An aspartate in a helix of the target, a crAss001_48 related protein from Aeromonas, lies beneath a methionine and a pair of arginines from a 94-residue minibinder. Every structure and outcome here is computed, and none is measured.

Target: MTERKLYQCHKRVHAIPMTRGDYNALRNWELPANENPADEGYLVVYNQDTEAEHISWSPKAVFDEGYTEVENQHLPEWHQRMLLEHKELGARVEALDAALYGGICKDFPAPEKMRLKRQLDAMDAYLKALTARVVAASRALRAEEVL

Starting binder: SLAAILREMSFYEILDIYMQGRMFLRRSGLLGKLRPALKALFHDILRIWVKANRAALGVADDEETDDAVAARHMARIRAATGDSDDDDEEARRR

The predicted pose of the binder on its target:
């Protein structure tokens, strides 16, 4: 009846490994007979430490497909986001370069190859600038802690 | 000296140079031939870099060898560039 529309998630969550059985015990819910209490998963906490805090449970495979643990959680959020941006951009540069020069794009029309090369050049320039910012932030922390 | 130069470098600068080297070799058609040499060179660079920066990296002299620390950082570089296939190639030679 109602069409399911596609949505993209952009919020961060907190999570703790937890079986389905342990989660239902936490909620004081009976486990349905068709569910396995030993199923691995996560307690997922939305908007932790706010009035809008909400919990749910996710199967491990589902959660792992959509989330990775934030690295360097002791750093300020802006620094964590910068390091993640650098990692993701680097991976995209590598993948596009490999596609263009590793043979996957051999039979692409010449105009499309030109557009992709221009895109790669822009991404290379962006990555260089972002690397300089990551280096500067890393050096500032050497006076306090080693990264 | 090389050690003095590397002492002033961040891991992320070494990673950037490695990525640039890979892309240069790929664009020149040489990556397949020279990938093992590039990895070996940067493993050696990381060993020197680790020795020059051990205190800054927070590794006590008796906790890990320079080689073990360098191997961890080489693994970081390979993960960042998707360059793990070379280990599989060497394993297949057994």
């Amino acid at each position: 009846m109602t069409e399911r529309k596609l949505y993209q998630c952009h919020k961060r969550v907190h999570a703790i490994p937890m079986t389905r059985g342990d989660y239902n015990a936490l909620r004081n819910w009976e486990l349905p007979a068709n569910e396995n209490p030993a199923d691995e998963g996560y307690l997922v906490v939305y908007n932790q430490d706010t009035e809008a805090e909400h919990i749910s449970w996710s199967p491990k495979a589902v959660f792992d497909e959509g989330y990775t643990e934030v690295e360097n959680q002791h750093l300020p959020e802006w620094h964590q986001r910068m390091l993640l941006e650098h990692k993701e951009l680097g991976a995209r540069v590598e993948a596009l370069d490999a596609a263009l020069y590793g043979g996957i794009c051999k039979d692409f029309p010449a105009p499309e190859k030109m557009r992709l090369k221009r895109q790669l050049d822009a991404m290379d320039a962006y990555l260089k600038a972002l690397t300089a910012r990551v280096v500067a932030a890393s050096r500032a922390l050497r006076a306090e802690e080693v990264l | 000296s090389l050690a003095a130069i590397l002492r002033e470098m961040s891991f992320y600068e070494i990673l950037d140079i490695y990525m640039q080297g890979r892309m240069f070799l790929r664009r020149s058609g040489l990556l397949g031939k020279l990938r093992p040499a590039l990895k070996a060179l940067f493993h050696d660079i990381l060993r020197i870099w680790v020795k020059a920066n051990r205190a800054a990296l927070g590794v006590a002299d008796d906790e890990e060898t320079d080689d073990a620390v360098a191997a961890r950082h080489m693994a970081r570089i390979r993960a960042a560039t998707g360059d793990s296939d070379d280990d599989d190639e060497e394993a297949r030679r057994r």

That aspartate is D97. The binder's second helix runs past it, from target Y101 to L83 and V135. Each variant alters the incumbent, the best binder so far.

Is the R27F variant a better binder than the incumbent?

Result: No, it is predicted to be far poorer. Binder R27, in helix 2, forms salt bridges with target D97 and D124 and rests against Y101. With phenylalanine, no reliable binding arrangement emerges, plausibly because a neutral ring cannot pair with the acids.

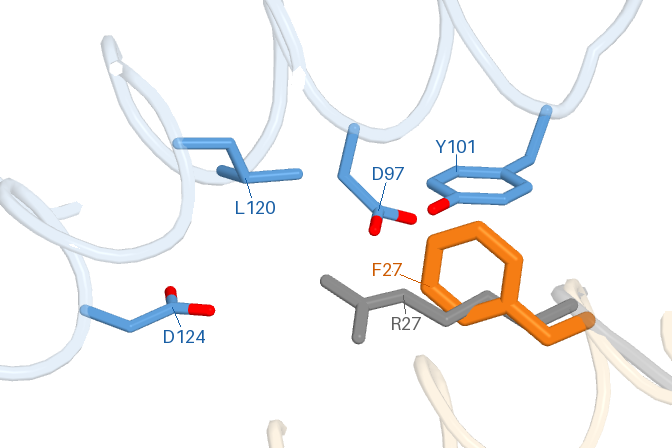
R27F laid onto the incumbent's pose near target D97, Y101, L120 and D124, with the old side chain gray, the new orange and target residues blue. In every panel, a dashed line is a polar contact in that particular model; the text goes by what most predictions agree on, which may be fewer bonds.

Is M19R harmful or helpful?

Result: Helpful, the prediction suggests. In helix 2, methionine touches target G90. Arginine keeps that contact, reaches L127 and E94, and forms a salt bridge with E94, which binder T81 now also touches. Its long stem and positive tip seem suited to this partly greasy, partly acidic patch. M19R joins the incumbent.

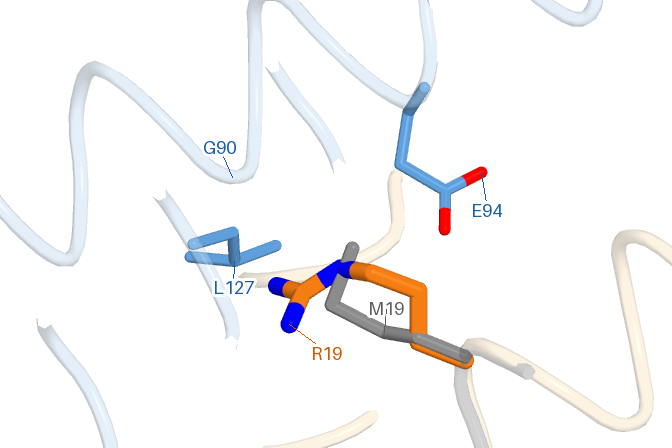
M19R with target G90, E94 and L127.

Does L15N enhance affinity, reduce it or leave it alone?

Result: It reduces predicted affinity. Both residues at this helix 2 position only graze target H86, but the binder shifts and its S10 leaves target V135. Asparagine is polar and a poorer helix former, so the harm may be indirect.

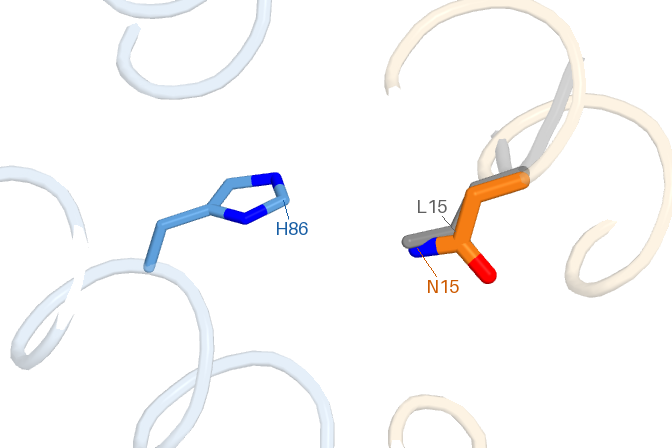
L15N with target H86.

Would R26L make a stronger or a weaker candidate?

Result: Much weaker, as modelled. Leucine keeps this helix 2 arginine's packing against target D97 and A98, but loses Y101 and the salt bridges to E94 and D97. Hydrophobic contact apparently cannot replace charge and reach.

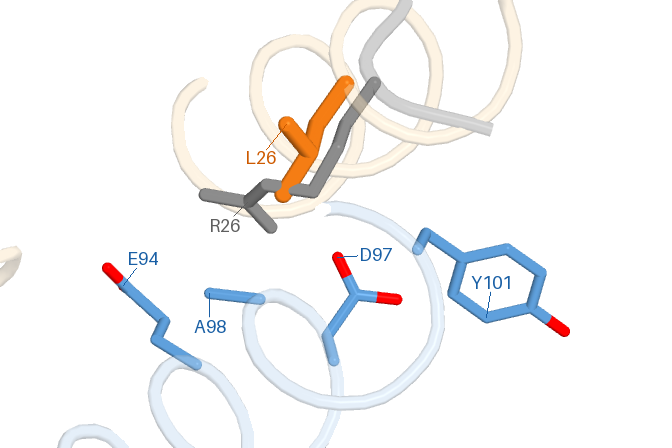
R26L with target E94, D97, A98 and Y101.

Is M23P a change one would regret ordering?

Result: Probably; predicted binding gets far worse. Methionine lies against target V93 and D97, whereas proline merely brushes D97 and probably distorts helix 2. The binder moves, and its E8, S10 and R19 lose contacts with target R139, V135 and E94, respectively. New contacts from binder R7 to target R142 and binder D16 to target T131 do not compensate.

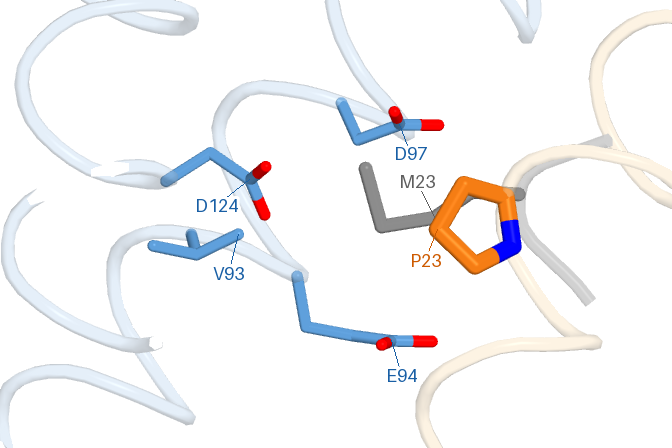
M23P with target V93, E94, D97 and D124.

Does binding rise after R27W?

Result: No, it is predicted to fall steeply. Tryptophan keeps the helix 2 contact with target Y101 but loses the D97 salt bridge. As the binder shifts, its Y12 leaves target L83, and its R19 and T81 stop packing against E94. As with phenylalanine, a ring seems no substitute for charge.

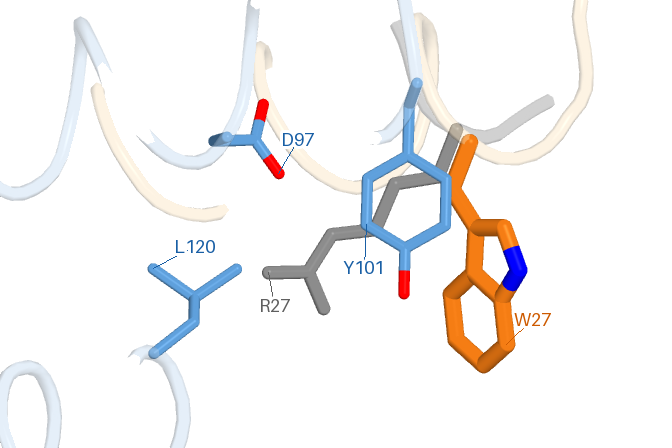
R27W with target D97, Y101 and L120.

Does the M9F variant outdo the incumbent?

Result: No, they are on par in the prediction. Neither residue at this loop position touches the target consistently, and binder T81 leaves target E94 at no evident cost. The incumbent keeps M9.

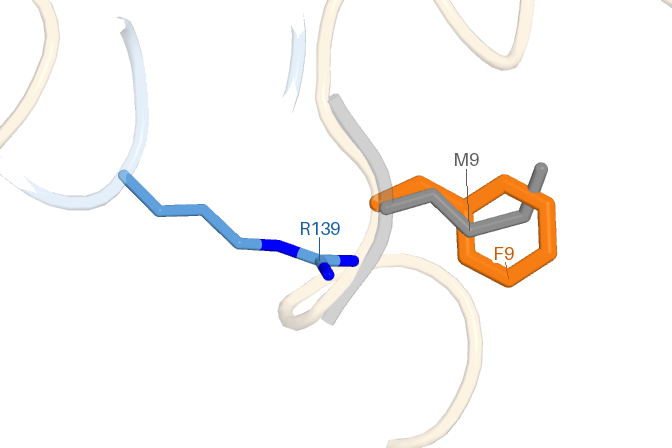
M9F with target R139.

Does R19I help or harm?

Result: It appears to harm predicted binding badly. Isoleucine only skims target G90 and E94, giving up L127 and the E94 salt bridge. Binder S10 and T81 also lose their contacts. Uncharged methionine served reasonably at this helix 2 position, so isoleucine's short, branched shape probably matters too.

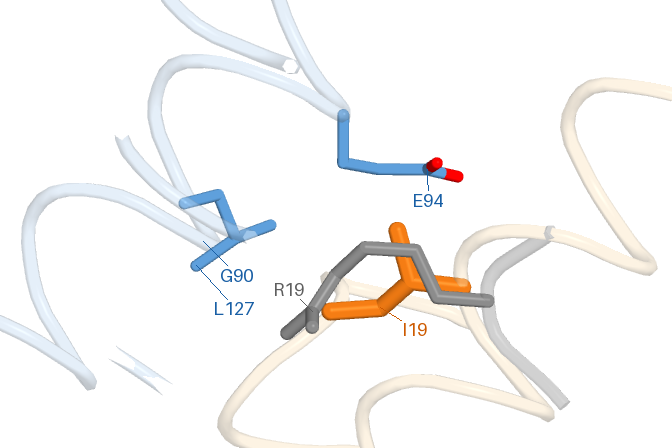
R19I with target G90, E94 and L127.

Is R19Y affinity-enhancing, affinity-reducing or affinity-neutral?

Result: Strongly affinity-reducing, by computation. Arginine spans target G90, E94 and L127, while tyrosine yields no convincing complex. Its rigid ring may not fit where the flexible chains of methionine and arginine do.

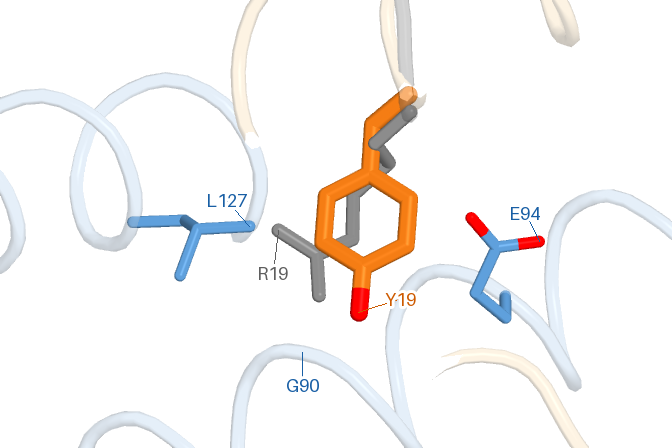
R19Y laid onto the incumbent's pose near target G90, E94 and L127.

Is Y12F a stronger or a weaker candidate?

Result: Neither; its predicted binding seems equivalent. Both rings sit against target L83 and V134 from helix 2, suggesting that the hydroxyl adds little on this hydrophobic patch. Y12 stays.

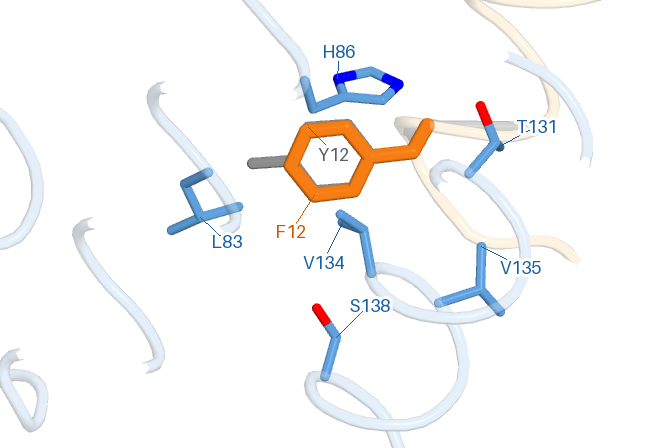
Y12F with target L83, H86, T131, V134, V135 and S138.

Would ordering E8P be cause for regret?

Result: Not really; expected binding is about unchanged. This helix 1 position meets target R139 through a backbone hydrogen bond, which survives with proline, so the glutamate side chain looks dispensable. With nothing gained, E8 remains.

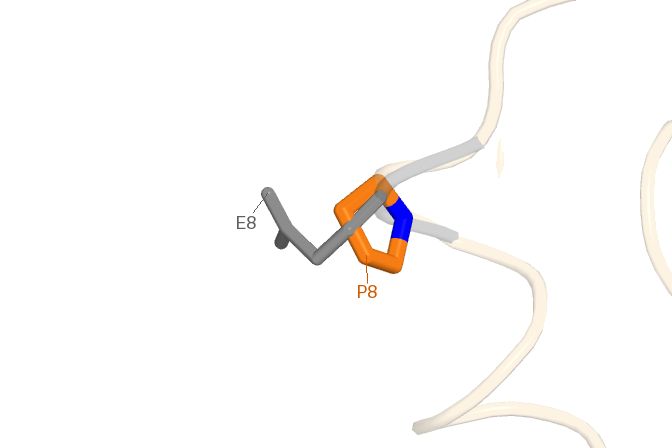
E8P, with no target residue close enough to be drawn.

Does S10W raise binding?

Result: No, modelled binding falls. The small loop serine tucks against target V135, while tryptophan finds no lasting contact, perhaps for lack of room. The binder shifts, bringing its I5, L6 and M9 onto target L141, R142 and S138, respectively. However, binder E8 loses its hydrogen bond to target R139, and binder T81 leaves target E94.

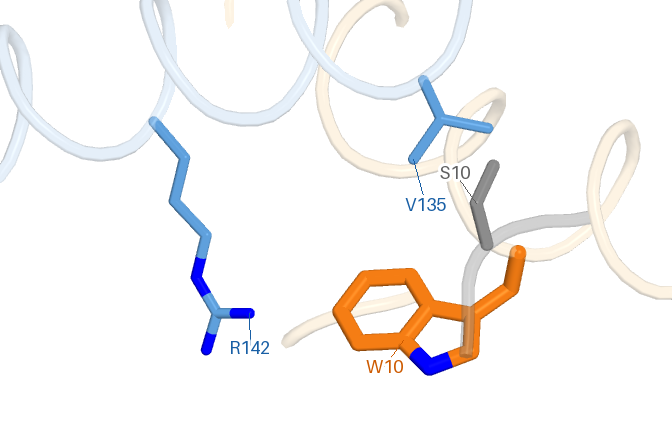
S10W with target V135 and R142.

Is the V69I variant a better binder than the incumbent?

Result: Yes, it is predicted to be better. In helix 4, valine has no persistent target contact, while the slightly longer isoleucine just reaches target V146 and L147. Hydrogen bonds appear from binder S10 to target E145 and, through backbone, from binder F11 to E145 and binder R7 to target R142. Binder E13 loses its salt bridge to target R139. Isoleucine's light touch hardly explains the gain alone, though it may help settle the target's C-terminal end against the binder. V69I is carried forward.

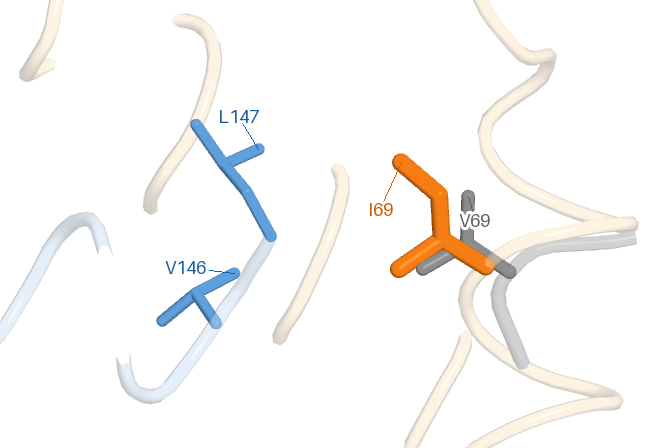
V69I with target V146 and L147.

Is R27M helpful or harmful?

Result: Very harmful, according to the prediction. Arginine pairs with target D97 and leans on Y101, but methionine leaves the binder without a dependable placement. Even a long, flexible replacement fares poorly at this helix 2 position, pointing to the charged tip that all the substitutes lack.

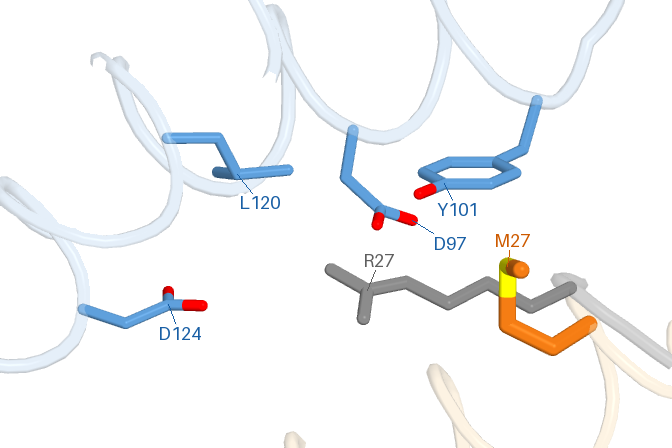
R27M laid onto the incumbent's pose near target D97, Y101, L120 and D124.

How should R54M be classed for its effect on affinity?

Result: Affinity-neutral, as computed. In helix 3, both arginine and methionine rest against target L147, so the contact probably relies on the nonpolar stem. R54 stays.

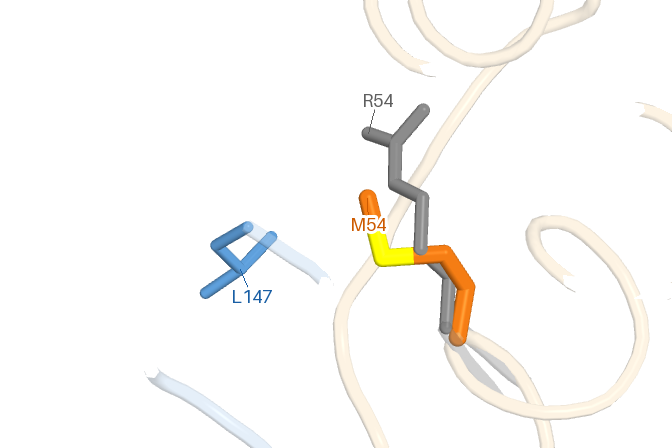
R54M with target L147.

The best design overall is M19R/V69I, predicted to bind far better than the start.

Final binder: SLAAILREMSFYEILDIYRQGRMFLRRSGLLGKLRPALKALFHDILRIWVKANRAALGVADDEETDDAIAARHMARIRAATGDSDDDDEEARRR

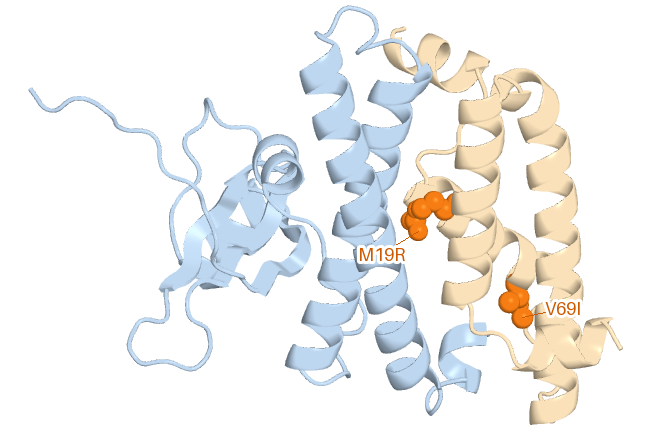
The final complex, with the target pale blue, the binder pale orange and the side chains changed from the start as orange spheres.

The predictions favor positive charge facing the target's acidic patch. Binder R26 pairs with target E94 and D97, binder R27 pairs with D97, and both lie against Y101. Binder R22, never varied, also pairs with E94. Position 19 prefers a long, flexible chain over target G90 and L127, with arginine the best tried, although its own E94 salt bridge is absent from the final model.

Around those charges, the predictions favor methionine at binder position 23 against target V93, either tyrosine or phenylalanine at 12 against target L83 and V134, and a small serine at 10 beside target V135 and E145. Near the target's C-terminal end, isoleucine is preferred to valine at 69, while binder W49, N53, R54, L57, R72 and H73 provide packing and hydrogen bonds along target R142, A143, V146 and L147.

Binder positions 8, 9 and 54 tolerate the changes tried. The predictions argue against neutral replacements at 26 or 27, branched or aromatic residues at 19, proline at 23, asparagine at 15 and tryptophan's bulk at 10.